A binder at this site had to cover exposed hydrophobic side chains on a helix and neighbouring strands, while accommodating backbone polar groups and a border rich in acidic residues. The target was a ParD family antitoxin of a type II toxin-antitoxin system from an unclassified Mesorhizobium, possibly a single domain of it.

Target sequence: MSIARWAIRPVGTAKAFLAEQLRSGRYGDIVSVKAAIEAARRDAPYLQDTDDELMETIVELARELGLAVLFDSRD

Starting minibinder, 77 residues: SNIYEELGKKFMKEQGMSEEEFVEFARESAKEAAIKKLGKRKPKLAELFVKYYDENPPEVLAKLGSLWVANNFYLNQ

Co-folded model of the target and the binder:
């Protein structure tokens, strides 16, 4: 029973989370890299992707979805 | 009505830019940022975004430019 409960909450991928985030939380045709990373840390803290890995996923998704990207992350 | 739009217009006034000049400033600033952030590790992806900014309509670039100037000249202090 407890093993099944643990297995029922599989860690979603950064791509899956960010794809839903970008579809549902759009600000017109622009994606802020900083805002998207902050949302991932807040709402998907289980993701172990680095900020650089998240940025790469965000920009690839934004390109696929036809969204402009603001490269505003620190570092 | 939002702060980014207001700061973009403030920047244009201070710099003496027309809207067309601001759009081109935003395009070139976005390209430079993409090259800086991606160019070493993902040069092909950086090149795709440089081309993508050439294809963006002016109203998208004006919004992106307003966010850029707000973050680089007004709010990032």
């Amino acid at each position: 029973m407890s093993i099944a409960r643990w297995a029922i909450r599989p860690v979603g991928t950064a791509k899956a989370f960010l794809a839903e985030q970008l579809r549902s939380g759009r600000y017109g045709d622009i994606v802020s890299v900083k805002a998207a990373i902050e949302a991932a840390r807040r709402d998907a803290p289980y993701l172990q992707d680095t900020d650089d890995e998240l940025m790469e996923t965000i920009v690839e998704l934004a390109r696929e979805l036809g969204l402009a990207v603001l490269f505003d992350s620190r570092d | 009505s939002n702060i980014y739009e207001e700061l973009g217009k403030k920047f244009m006034k201070e710099q003496g830019m027309s809207e067309e000049e601001f759009v081109e400033f935003a395009r070139e600033s976005a390209k430079e940022a993409a090259i800086k952030k991606l160019g070493k590790r993902k040069p092909k992806l950086a090149e795709l975004f440089v081309k993508y900014y050439d294809e963006n309509p002016p109203e998208v670039l004006a919004k992106l430019g307003s966010l850029w100037v707000a973050n680089n000249f007004y709010l990032n202090q």

All structures were modeled, so every effect on binding described here is a prediction rather than a measurement.

## Candidate 1

Lys42→Arg + Asn71→Lys changed a loop lysine lying against target Glu56 and a helix 4 asparagine that grazed target Leu70 and Asp72. Predicted affinity was higher than for the start, and this became the parent sequence, the base for further mutations. Arg42 formed a salt bridge with target Asp52, and Lys71 another with target Asp72. Better pairing with the acidic border probably helped, though neither mutation was isolated.

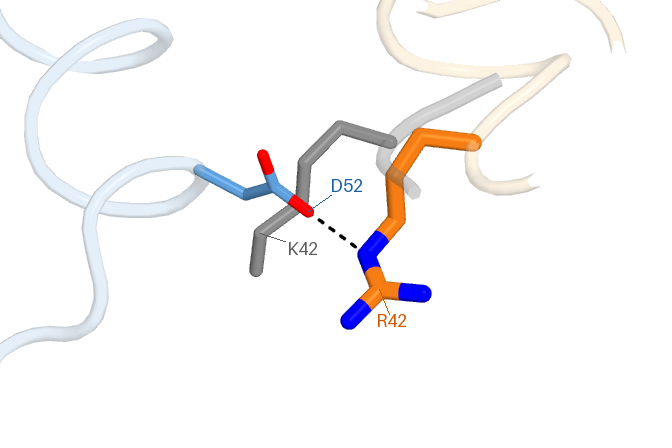
Lys42→Arg near target Asp52, with the old binder overlaid on the new pose (old side chain gray, new orange, target residues blue). Each close-up shows one of several predicted models, with close polar atoms joined by dashes; the discussion ignores those that don't recur across predictions.

## Candidate 2

In Leu38→Ala + Tyr53→Leu, the helix 2 leucine had touched target Met55 and Phe71, and the helix 3 tyrosine had hydrogen-bonded to the backbone of target Val69. The candidate heavily underperformed the parent sequence in silico. No reliable pose emerged, plausibly because hydrophobic bulk and a hydrogen-bonding hydroxyl were removed together.

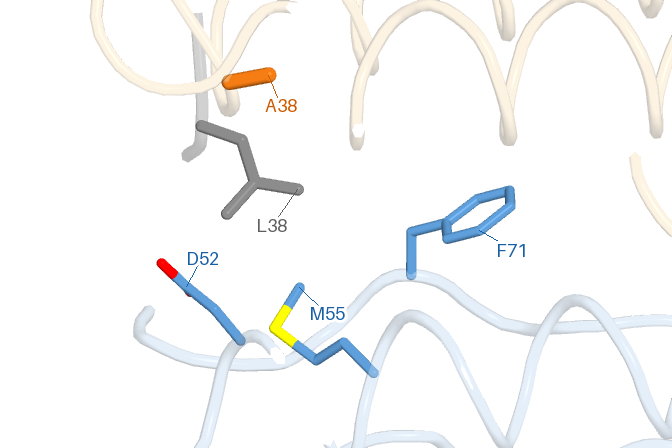
Leu38→Ala with target Asp52, Met55 and Phe71.

## Candidate 3

Asn56→Met + Leu67→Gln replaced a loop residue with no stable contact and a helix 4 leucine resting on target Ile30. Predicted affinity was much higher, and both mutations entered the parent sequence. Met56 reached target Ala68, Gln67 stayed on target Ile30, and the pose shifted, bringing binder Ala33 onto target Phe71. The added nonpolar contact or the reseating could explain the gain.

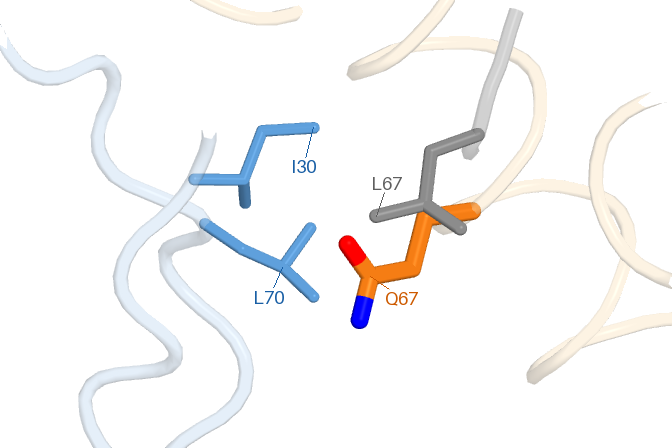
Leu67→Gln with target Ile30 and Leu70.

## Candidate 4

Leu38→Val + Leu45→Glu altered two leucines, the first against target Val59 and Phe71, the second, in helix 3, against target Glu56, Val59 and Glu60. The pair underperformed in silico. Val38 no longer reached target Phe71, while Glu45 paired with target Arg63 but sat near the like charge of target Glu60. Lost packing and repulsion may have outweighed the salt bridge.

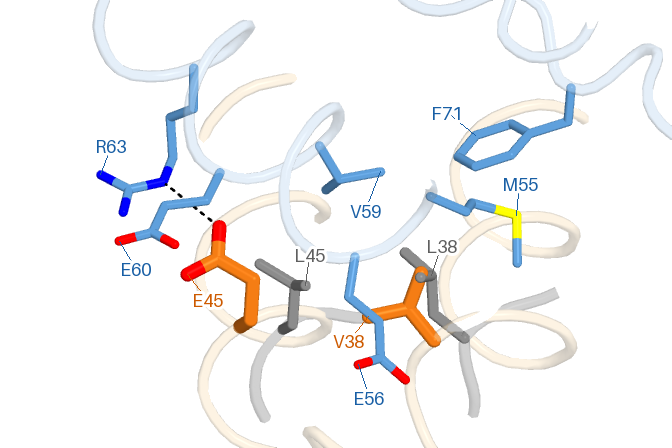
Leu38→Val + Leu45→Glu with target Met55, Glu56, Val59, Glu60, Arg63 and Phe71.

## Candidate 5

Phe49→Tyr + Lys63→Phe changed a helix 3 ring nestled among target Val59, Arg63, Val69 and Phe71, and a helix 4 lysine skimming target Asp29 and Ile30. Predicted affinity was far lower. Tyr49 hydrogen-bonded to the backbone of target Val59 and Arg63 but lost target Phe71, and Phe63 met target Ile30. The larger tyrosine may have fitted poorly, although either mutation could have been responsible.

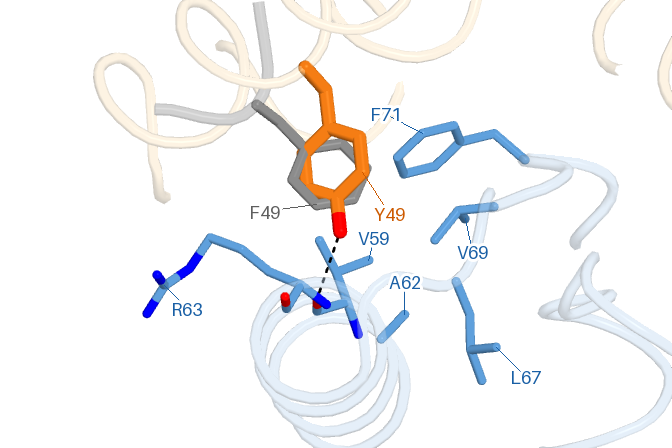
Phe49→Tyr with target Val59, Arg63, Val69 and Phe71.

## Candidate 6

Before Arg42→Ala + Val60→Glu, the arginine lay along target Glu56 and paired with target Glu60, while the helix 4 valine brushed target Ala68. This candidate underperformed in silico. Neither new residue made more than a glancing contact, and in the shifted pose binder Lys37 lost its hydrogen bond to target Ser73. Making the binder more negative probably suited this acidic surface poorly.

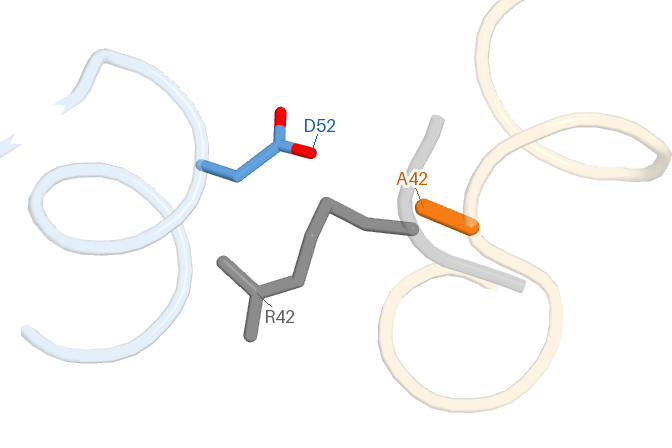
Arg42→Ala near target Asp52, with the old binder overlaid on the new pose.

## Candidate 7

Phe49→Gln alone replaced the ring contacting target Val59, Arg63, Val69 and Phe71. It outperformed the parent sequence in silico and was carried forward. Gln49 retained target Val59 and Phe71, and binder Leu38 regained target Met55. A slimmer, flexible side chain may have let its neighbours settle better than phenylalanine or tyrosine did.

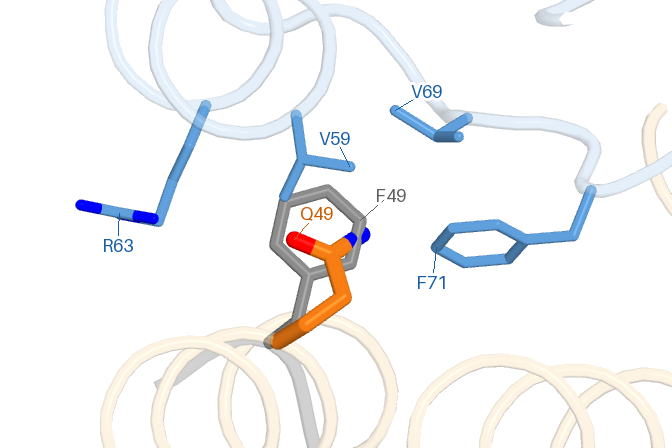
Phe49→Gln with target Val59, Arg63, Val69 and Phe71.

## Candidate 8

Leu45→Ile + Val60→His changed the leucine spanning target Glu56, Val59 and Glu60, and the valine now touching target Gly28. The result was lower predicted affinity. Ile45 kept only target Glu60, and His60 found no lasting partner. Branching closer to the backbone probably made isoleucine a poorer fit, though histidine may have contributed.

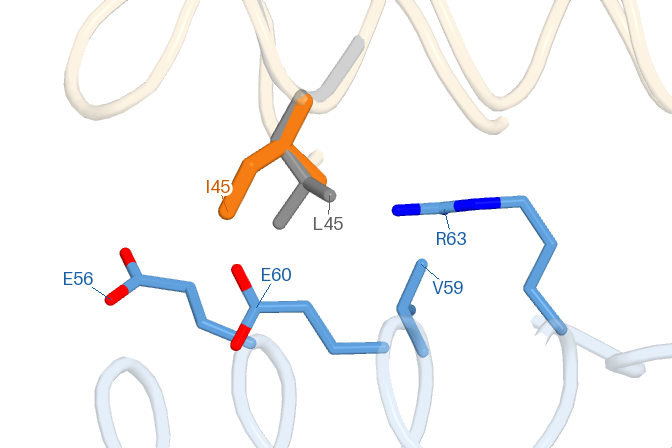
Leu45→Ile with target Glu56, Val59, Glu60 and Arg63.

## Candidate 9

Lys37→Gly + Leu45→Ile combined the same leucine mutation with one in helix 2. The lysine had lain across target Met55 and Phe71, hydrogen-bonded to the backbone of target Ser73 and paired with target Asp75. In silico, the candidate underperformed by a wide margin. Gly37 scarcely reached the target, and Ile45 held only target Glu56. The larger drop than in candidate 8 suggested that the lysine mattered, and glycine may also have loosened the helix.

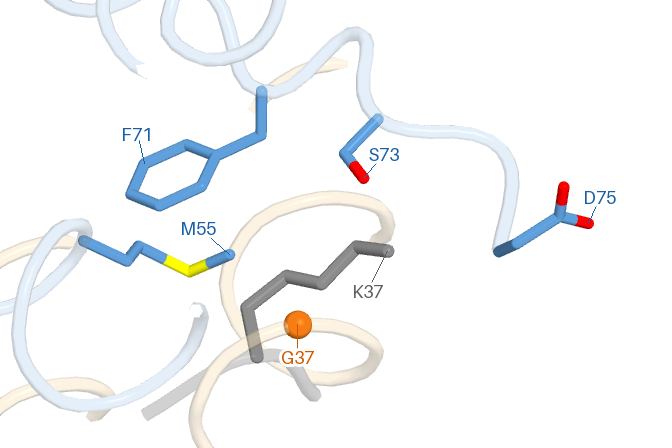
Lys37→Gly with target Met55, Phe71, Ser73 and Asp75.

## Candidate 10

Leu48→Lys + Gln67→His replaced a helix 3 leucine on target Arg63 and the glutamine on target Ile30 and Leu70. Predicted affinity was essentially unchanged, so the parent sequence stayed. Lys48 still lay against target Arg63 despite their like charges, and His67 kept target Ile30. Enough packing apparently survived.

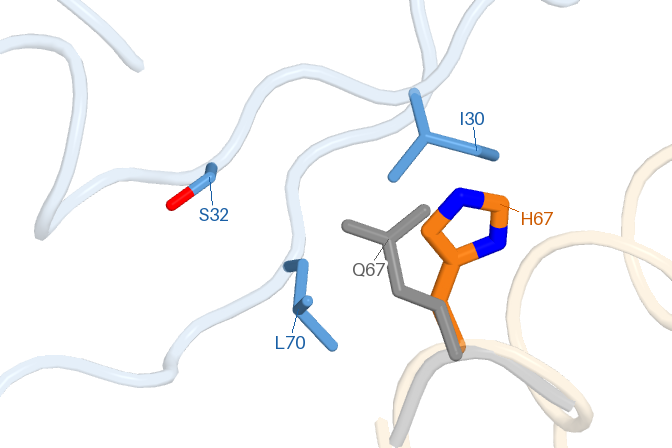
Gln67→His with target Ile30, Ser32 and Leu70.

## Candidate 11

Gln67→Val shortened the side chain covering target Ile30 and Leu70. Predicted affinity was sharply lower. Val67 only grazed them, and the pose moved, taking binder Ala33 and Ala34 off target Phe71. Since leucine, glutamine and histidine had all reached target Ile30, length and shape seemed more important here than hydrophobicity.

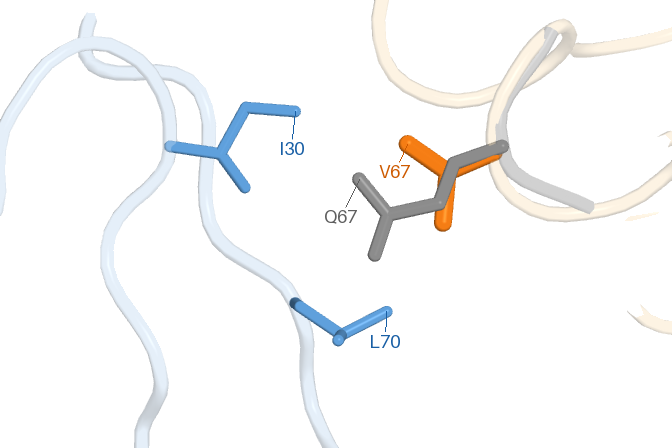
Gln67→Val near target Ile30 and Leu70, with the old binder overlaid on the new pose.

## Candidate 12

Leu64→Gln changed another helix 4 residue seated on target Ile30 and Leu70. It severely underperformed in silico. The binder could not be placed with confidence, suggesting that this position needed a nonpolar side chain, since burying an unpaired amide is costly.

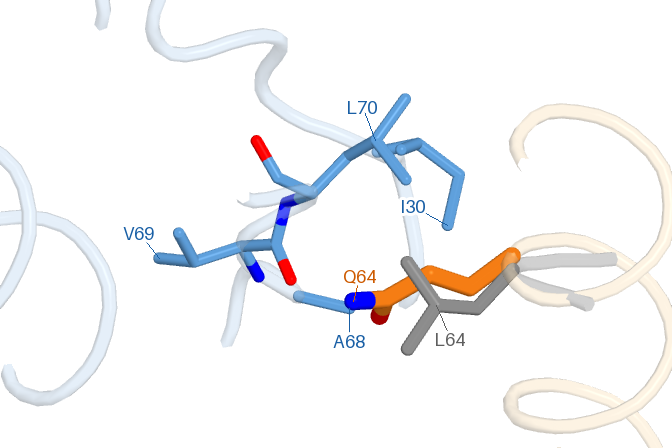
Leu64→Gln with target Ile30, Ala68, Val69 and Leu70, the variant overlaid on the earlier design's pose.

## Candidate 13

In Leu38→Met + Asn76→Gln, the leucine had contacted target Met55, Val59 and Phe71, and the loop asparagine had brushed target Arg74. The candidate matched the parent sequence in silico and was not kept. Met38 preserved those contacts, while Gln76 had no stable partner. Methionine probably supplied the reach that alanine and valine lacked.

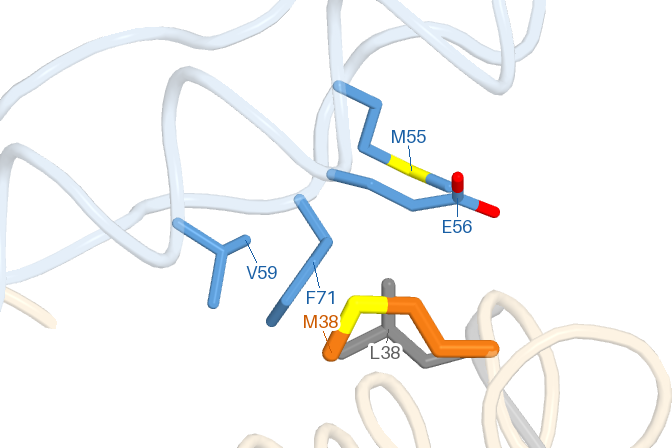
Leu38→Met with target Met55, Glu56, Val59 and Phe71.

## Candidate 14

Leu48→Glu put an acid in place of the leucine on target Arg63. Predicted affinity stayed about level, and leucine was retained. Glu48 added a salt bridge to that arginine, but binder Lys37 lost its own with target Asp75, perhaps offsetting any gain.

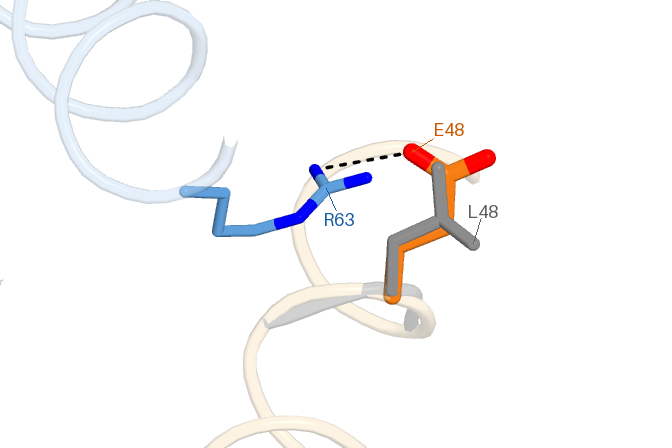
Leu48→Glu with target Arg63.

## Candidate 15

Val60→Ser exchanged the valine beside target Gly28 for a small polar residue. It performed comparably in silico and was not adopted. Ser60 made no consistent contact, implying that the valine's packing contributed little.

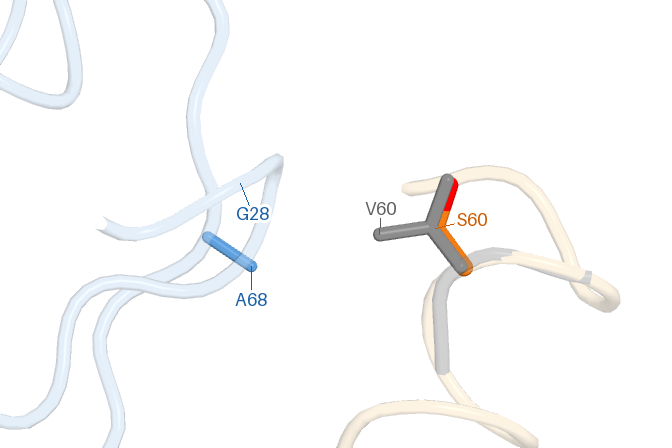
Val60→Ser with target Gly28 and Ala68.

## Candidate 16

Lys63→Arg replaced a lysine that now hydrogen-bonded to the backbone of target Gly28, paired with target Asp29 and touched target Ile30. Predicted affinity was about the same, leaving the parent sequence in place. Arg63 merely skimmed target Asp29 and Ile30, so the lysine's contacts probably added little net stability.

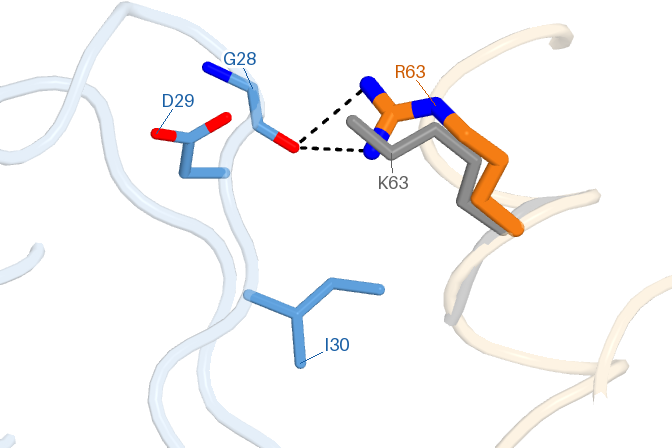
Lys63→Arg with target Gly28, Asp29 and Ile30.

## The resulting design

Candidate 7 ranked best overall, with far higher predicted affinity than the start. It carried Lys42→Arg + Phe49→Gln + Asn56→Met + Leu67→Gln + Asn71→Lys.

Final sequence: SNIYEELGKKFMKEQGMSEEEFVEFARESAKEAAIKKLGKRRPKLAELQVKYYDEMPPEVLAKLGSQWVAKNFYLNQ

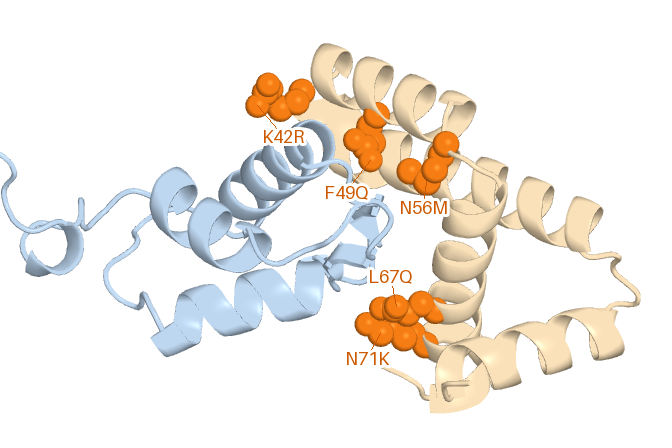
The final complex, with the target pale blue, the binder pale orange and side chains differing from the start as orange spheres.

The predictions favored covering two hydrophobic patches. Over target Met55, Val59 and Phe71, the binder did best with lysine at 37, leucine or methionine at 38, leucine at 45 and glutamine rather than a ring at 49. Over target Ile30 and Leu70, it did best with nonpolar Leu64 and a side chain with reach, such as glutamine, at 67. Between the patches, binder Tyr53 bonded to the target backbone and Met56 covered target Ala68, while binder Arg42 and Lys71 paired with the acidic border, though none of these was tested alone.

Binder positions 48, 60, 63 and 76 tolerated some substitution. The predictions disfavored short or β-branched replacements over the patches, a polar amide at binder position 64, and combinations adding negative charge near the target's acids.